Mutations at the interface of a nanobody and a Pseudomonas prophage protein

The target is a protein of the Pseudomonas prophage PssSM-03: MSKQFDMELFLAGVLTGSHATRRRHVRQAKIIQAEIAEHWQRKTPWAWQRKHVAWFLDHRLAERSQATRYYYLLTVQLLARRLETSWVFHR

The starting nanobody, numbered sequentially like the target, is: EVQLVESGGGLVQPGRSLTLSCAASGFTYYLATQGWYRQAPGKQRELVAAILNGGTTVADSVKGRFTISRDNAKNSIYLQMNSLRPEDTALYYCAAQLEGEEDTYWGQGTQVTVSS

Modelled complex:
């Protein structure tokens, strides 16, 4: 069957909040995945380092509002929790 | 190679119960994230329940009615479906992600039809 990485299953154990909030996290995580894969050729979160995520936050969100950046940071925190890593991003 | 085989689907009346099974083969490492998805005709696929060592989750639409479980000795997961409704009618299929692997594995699916 299909062998493509499924981001929703990856995050299922750490997602919390309302249905709408959980869907936003999955949508944002898929966007992060696609951008990192395009730029760095790192196809799944298992291959990510802090620099890949920092690049996304600094370069793909540069012209977005601080509110949008904040919501992406919440999603990044869930990804870090799932990966059992301690990425820290301020502001 | 990893293979996932679902079973237990069928036609049932509303309000009744059904248990789906998903037997896995081709891997011996059972710290995988495993889950059940469903897709009704004309609808998007939705994650129904997931299990990872450390917890389970279920979709809001089935909370209180469906329960996912895993039996590591049988290398299988189960979906207990209680209080079935016509809107639960769908193709149900299981998925597995091994830690550190890029791929998600899928079964072929088992049909559940809830109708009078």
């Amino acid at each position: 069957m299909s062998k493509q990485f499924d981001m929703e299953l990856f995050l299922a154990g750490v997602l919390t909040g309302s249905h709408a909030t959980r869907r936003r996290h999955v949508r944002q995580a898929k966007i992060i995945q696609a951008e990192i894969a395009e730029h760095w050729q790192r196809k799944t979160p298992w291959a990510w380092q802090r620099k890949h995520v920092a690049w996304f936050l600094d370069h793909r969100l540069a012209e977005r509002s601080q509110a949008t950046r904040y919501y992406y940071l919440l999603t990044v925190q869930l990804l870090a929790r799932r990966l059992e890593t301690s990425w820290v991003f301020h502001r | 190679e990893v293979q996932l085989v679902e079973s237990g689907g069928g036609l049932v009346q509303p309000g009744r119960s059904l248990t789906l099974s998903c037997a896995a083969s081709g891997f011996t490492y059972y710290l995988a994230t495993q889950g059940w998805y469903r897709q009704a005709p004309g609808k998007q696929r939705e994650l129904v329940a997931a299990i990872l060592n450390g917890g389970t989750t279920v979709a809001d639409s089935v909370k209180g009615r469906f329960t996912i479980s895993r039996d590591n000795a049988k290398n299988s997961i189960y979906l207990q479906m209680n209080s079935l409704r016509p809107e639960d009618t769908a193709l149900y299929y299981c998925a597995a992600q091994l830690e550190g692997e890029e791929d998600t594995y899928w079964g072929q699916g088992t049909q559940v039809t809830v109708s009078s």

The structures and the direction of each binding change are computed predictions, unconfirmed by measurement.

If the first candidate, G35->F with D103->E, is tested, it is predicted to come out far behind the starting design, which remains the reference. Binder G35 originally grazes target L9 and binder D103 rests on target K3, but the candidate cannot be placed reliably on the target. A phenyl ring may not fit where glycine sits, although the two mutations cannot be separated.

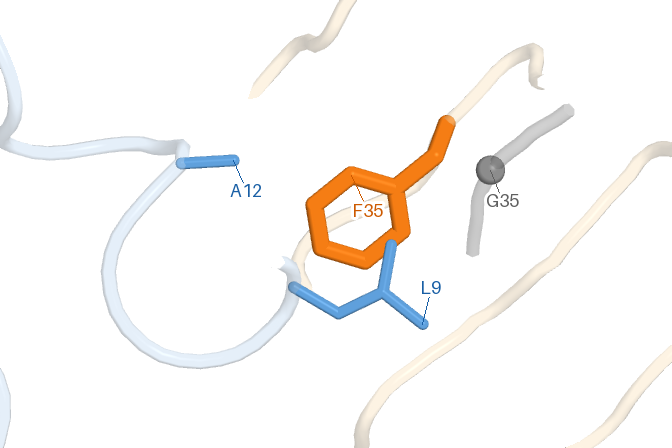
G35->F beside target L9 and A12, with the old side chain gray, the new one orange and target residues blue. These views use one predicted model apiece and draw its polar contacts as dashes; the text counts only contacts that most of the models share.

Predicted binding with N53->R and G100->Y improves, and this candidate becomes the reference. In CDR3, tyrosine lies against target W46, which glycine only brushed, while CDR2 position 53 has no stable contact before or after. The added aromatic surface is a plausible cause, and the gain comes despite binder E99 losing its salt bridge to target R82.

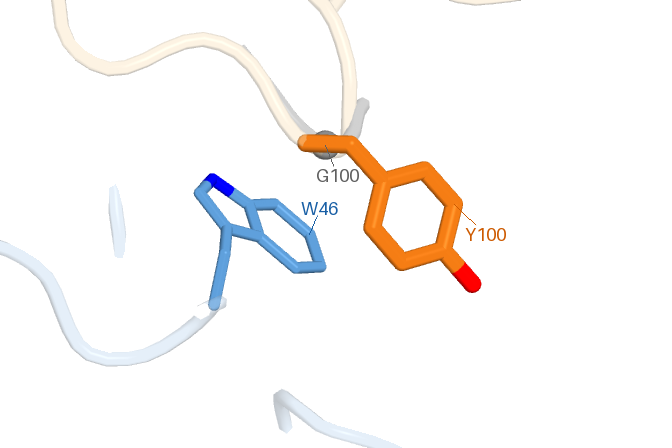
G100->Y beside target W46.

Relative to the reference, T57->G with Y105->L is predicted to bind far worse and is dropped. Binder position 57 loses its contact with target A12, position 105 its light touch on target S2, and framework W106 leaves target D6. Both new side chains are smaller, so lost packing may contribute.

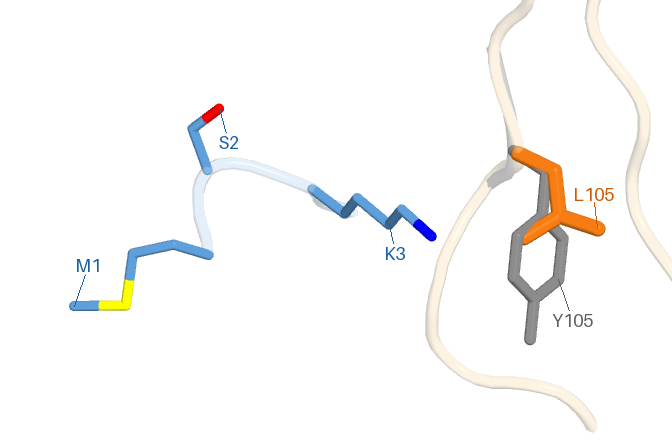
Y105->L with target M1, S2 and K3.

In the model, G55->R and Q97->L seem favorable to binding, and both enter the reference. Binder position 55 holds no lasting contact either way. At 97, leucine gives up glutamine's hydrogen bonds to the target backbone at D6 and F10, but adds target F5 to its contacts with L9 and F10. This hydrophobic cluster probably suits a nonpolar side chain better than an amide.

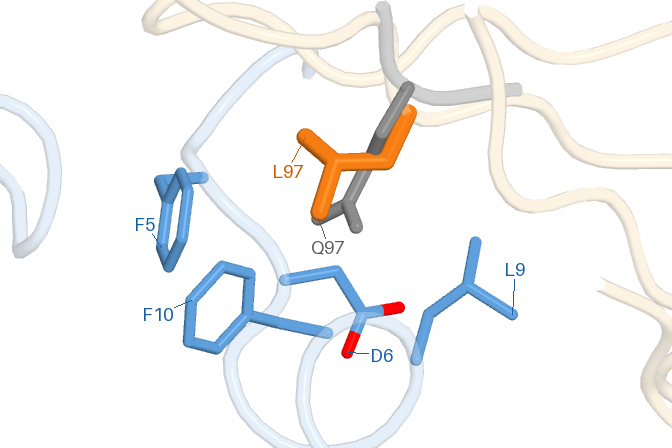
Q97->L among target F5, D6, L9 and F10.

If L52->R and E101->G are made, the nanobody is expected to bind better, so both are carried forward. Like leucine, binder R52 lies against target R82, and it adds a salt bridge to target E84 that may offset the neighboring like charge. Binder position 101 keeps its backbone hydrogen bond to target W46. Neither mutation can be credited alone.

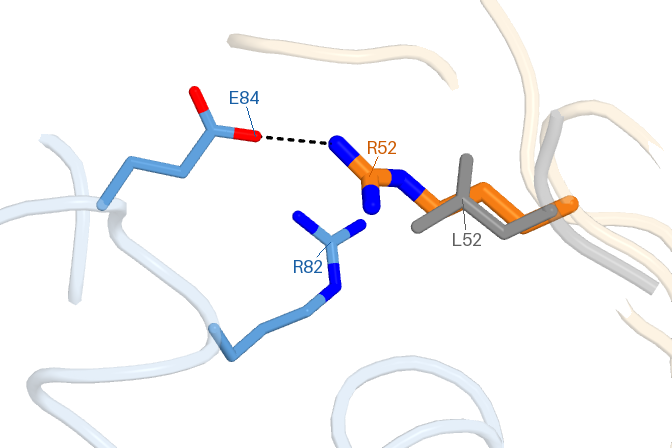
L52->R with target R82 and E84.

If E99->P with G101->S is tested, it is predicted to fall behind the reference, which stands. Binder E99, which in this reference again pairs with target R82 and rests on target W46, gives way to a proline that loses the salt bridge and only skims the indole. Binder S101 preserves the backbone hydrogen bond, making proline the likelier cause.

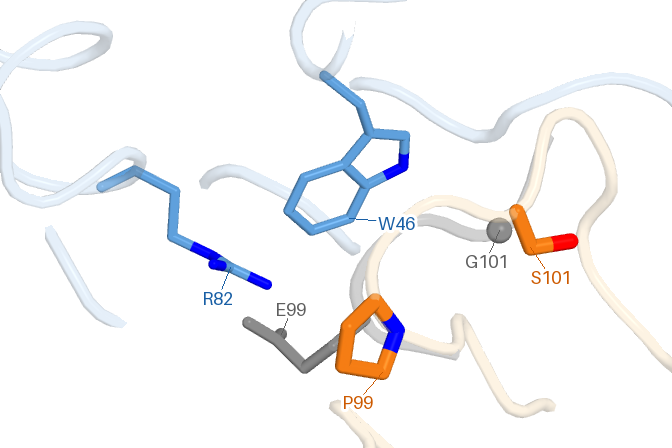
G101->S and E99->P with target W46 and R82.

Modelled binding with G101->L and E102->V worsens, and neither is kept. Binder position 101 still bonds through its backbone to target W46, and 102 retains both its backbone bond to target F5 and its contact with target T44. These unchanged contacts do not explain the decline.

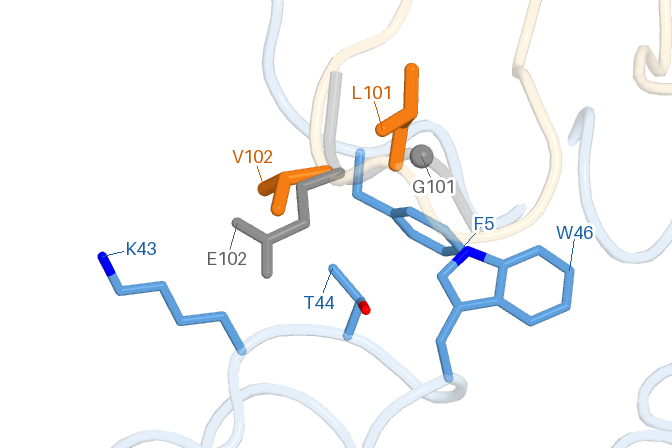
E102->V and G101->L near target F5, K43, T44 and W46.

Relative to the reference, R55->K with D103->T is predicted to bind about the same and is not adopted. Binder K55 hydrogen-bonds to the backbone of target G13, which arginine merely grazed. Threonine rests on target K3 as aspartate did, suggesting that position 103 does not need a negative charge.

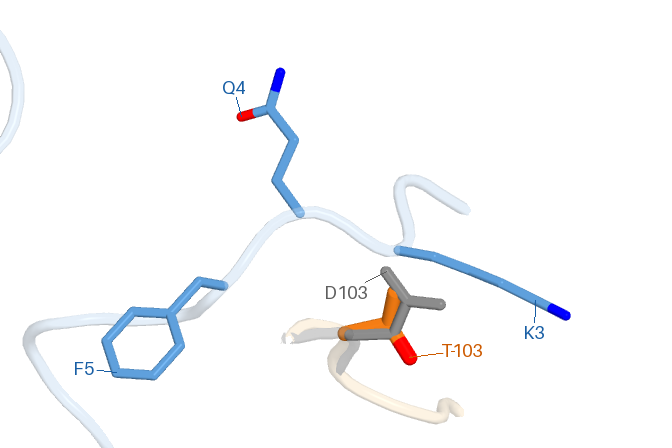
D103->T beside target K3, Q4 and F5.

Placed in the reference, T33->V and D103->Y seem unfavorable to predicted binding and are discarded. In CDR1, valine still meets target L9 but lacks the hydroxyl that bonded to target R82. Binder position 103 shifts from target K3 to Q4, and the backbone bonds from binder E102 and T104 to target F5 and K3 disappear. Either disturbance could be responsible.

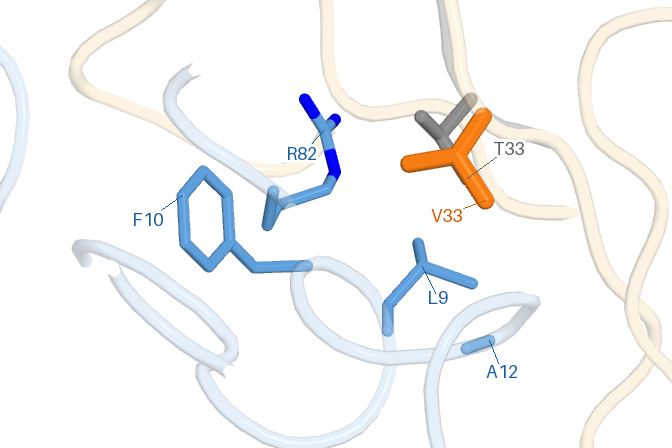
T33->V with target L9, F10, A12 and R82.

If E102->L and T104->Y are made, the nanobody is expected to bind far worse, so the reference stays. Binder L102 keeps target T44 but loses its backbone bond to target F5. Binder Y104 contacts target Q4, D6 and L9 and hydrogen-bonds to D6, yet forfeits threonine's bonds to the backbone of target K3, Q4 and D6. The new contacts apparently cannot replace this backbone pairing.

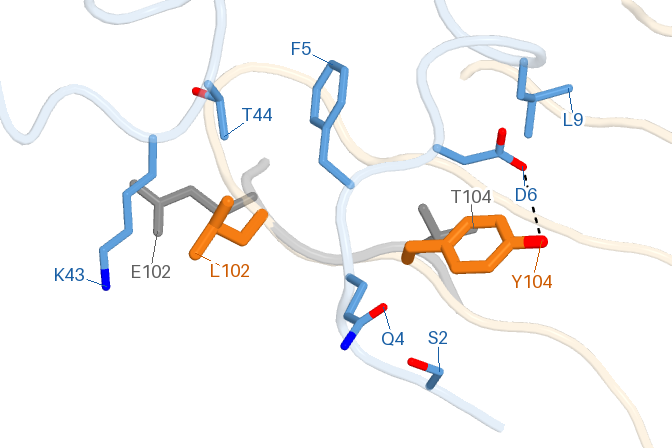
T104->Y and E102->L near target Q4, F5, D6, L9 and T44.

If E99->R with Y105->F is tested, it is predicted to trail the reference by a wide margin, and it is set aside. Binder position 99 loses both target W46 and the salt bridge to target R82, plausibly because two arginines repel. The ring at binder position 105 also moves from target K3 to S2.

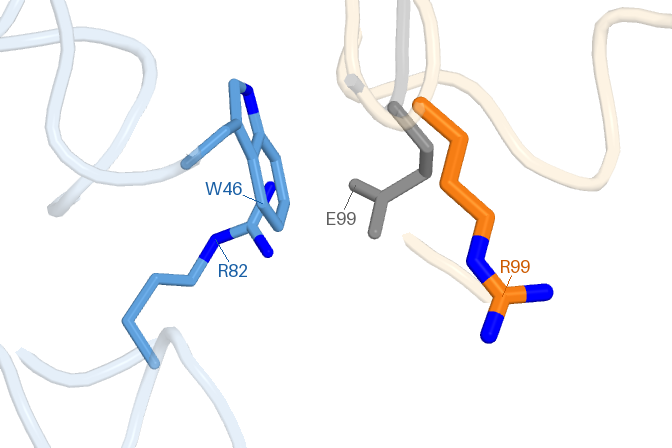
E99->R with target W46 and R82.

Computed binding with R53->K and R55->G holds, leaving the reference unchanged. The salt bridge that binder R53 now makes to target E84 is lost, as is the faint contact of position 55 with target G13. Both appear dispensable here, which hints that leucine 97 drove the gain it earlier shared with arginine 55.

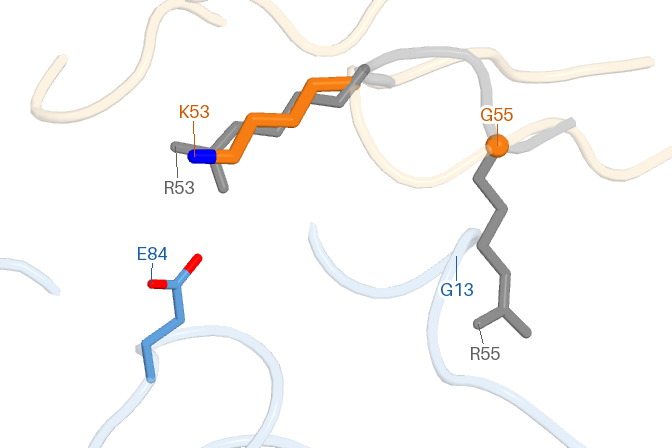
R53->K and R55->G with target G13 and E84.

Relative to the reference, Q34->V with R52->D is predicted to bind about equally well and is not retained. Binder position 34 just reaches target L9 in either form. Aspartate 52 exchanges the salt bridge to target E84 for one to target R82, so these oppositely charged neighbors seem able to partner either charge.

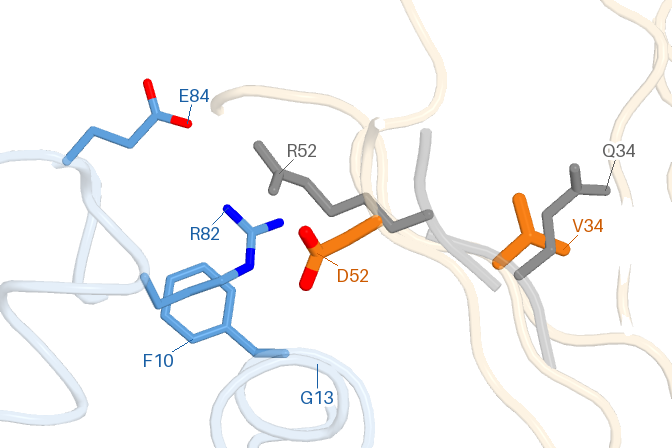
R52->D and Q34->V near target F10, G13, R82 and E84.

In the model, A50->K and Y105->W seem strongly unfavorable to binding, and both are rejected. Binder A50 normally lies just within reach of target L9 and A12, and binder Y105 against target K3, but the candidate yields no trustworthy complex. A long, charged lysine may fit that nonpolar surface poorly, though this is conjecture.

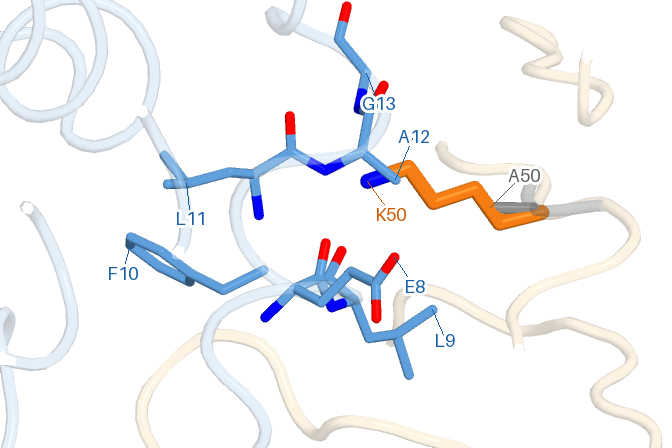
A50->K overlaid on the reference pose, near target L9, A12 and G13.

If T33->L and L97->F are made, the nanobody is expected to bind far worse, and the reference is kept. Binder T33 contacts target L9 and R82, and binder L97 contacts target F5 and F10, whereas the candidate's placement is uncertain. Enlarging both residues may crowd the hydrophobic cluster, and leucine cannot supply threonine's hydrogen bond.

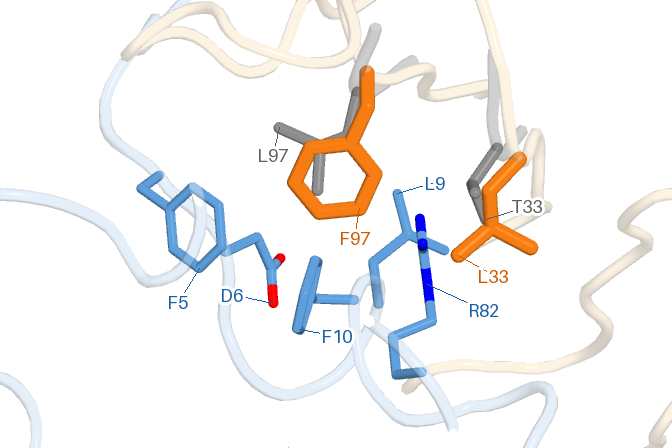
L97->F and T33->L with target F5, L9, F10 and R82.

If A50->M with Y100->V is tested, it is predicted to finish far behind the reference, so it goes no further. Methionine 50 engages target L9 and A12 more fully than alanine, but valine 100 lets go of target W46. Lost aromatic packing, excess bulk at 50, or both could account for this.

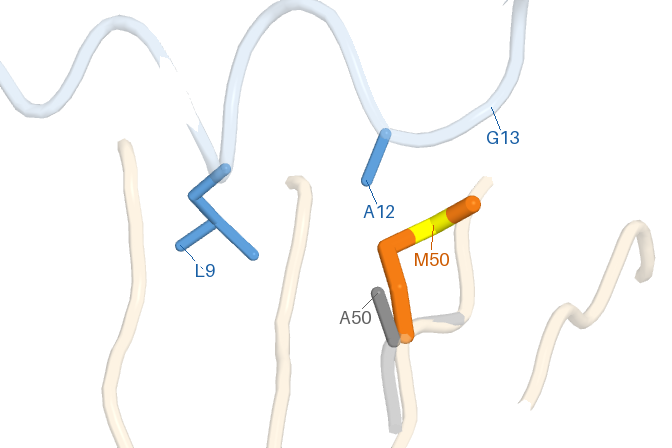
A50->M beside target L9, A12 and G13.

Predicted binding with R52->T and Y100->S worsens, and the reference stands. Binder T52 has no salt bridge to target E84 and scarcely reaches target R82, while binder S100 only brushes target W46. Binder E99 also loses its bridge to target R82, so the cost may be spread over several contacts.

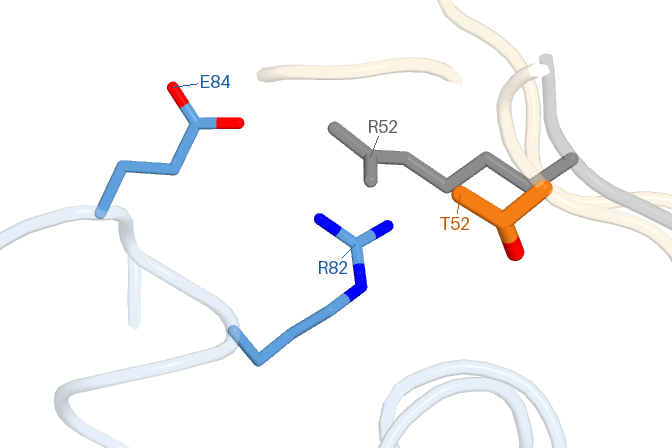
R52->T with target R82 and E84.

Relative to the reference, G35->L with T104->H is predicted to bind far worse and is dropped. No dependable binding arrangement emerges, so any explanation is tentative. Leucine adds bulk where glycine sat near target L9, and histidine replaces a threonine bonded to the backbone of target K3, Q4 and D6.

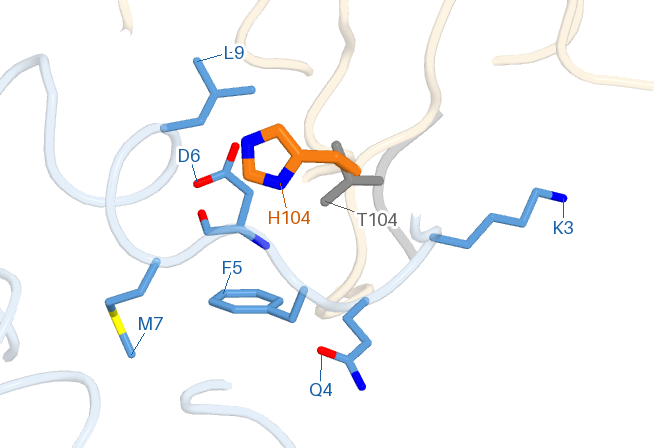
T104->H overlaid on the reference pose, near target K3, Q4, F5 and D6.

Placed in the reference, L97->Q and D103->N seem unfavorable to modelled binding and are not kept. Binder Q97 retains target F5 and F10 and regains a backbone bond to target D6, and binder N103 stays on target K3, but binder G101 loses its bond to target W46. The result fits a preference for leucine at 97 without isolating it.

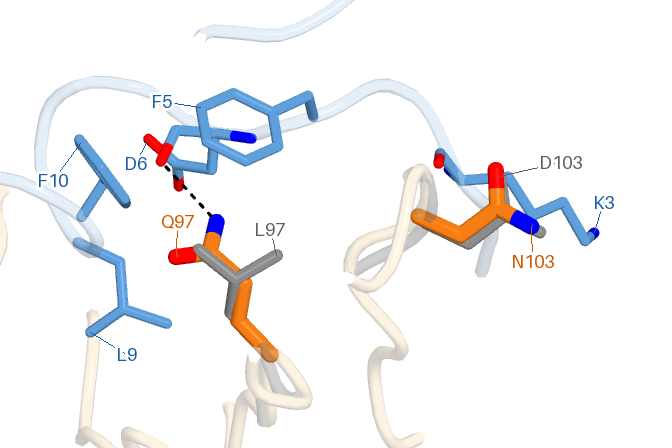
L97->Q and D103->N with target K3, F5, D6 and F10.

The best design therefore carries L52->R, N53->R, G55->R, Q97->L, G100->Y and E101->G. It is predicted to bind far better than the start, through a confidently modelled interface.

Its sequence is: EVQLVESGGGLVQPGRSLTLSCAASGFTYYLATQGWYRQAPGKQRELVAAIRRGRTTVADSVKGRFTISRDNAKNSIYLQMNSLRPEDTALYYCAALLEYGEDTYWGQGTQVTVSS

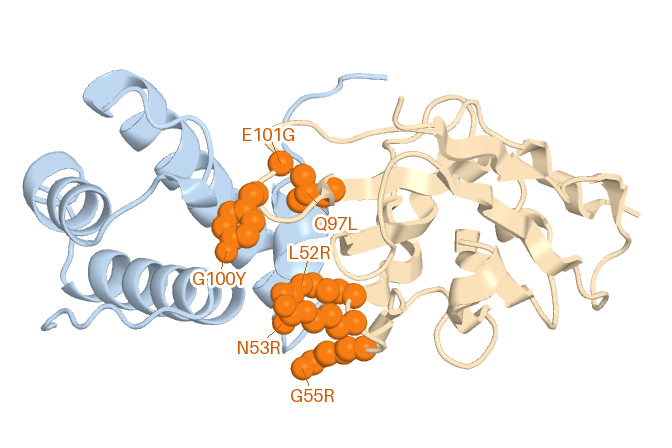
The final complex, with the target pale blue, the binder pale orange and the mutated side chains as orange spheres.

Because the mutations come in pairs, preferences at single positions remain inferences. The predictions favor a CDR3 that pairs with the target's N-terminal backbone through binder E102 and T104, with a small hydroxyl-bearing side chain at 104. They favor leucine at 97 against target F5 and F10, an aromatic ring at 100 against target W46, and both an acid at 99 and a threonine at 33 facing target R82. A charged residue of either sign seems to suit position 52, beside target R82 and E84. Framework Y37, L47, D60 and W106 extend the interface to target D6, E8, R22 and M1 respectively, although no candidate varies them.

Binder positions 34, 53, 55 and 103 tolerate some substitution. The predictions argue against bulk at 35 and 50, larger residues at 33 and 104, an aromatic ring at 97, and changes that loosen the backbone pairing. Every candidate that replaces binder T57 or Y105 is also predicted to fare far worse, so both are best retained.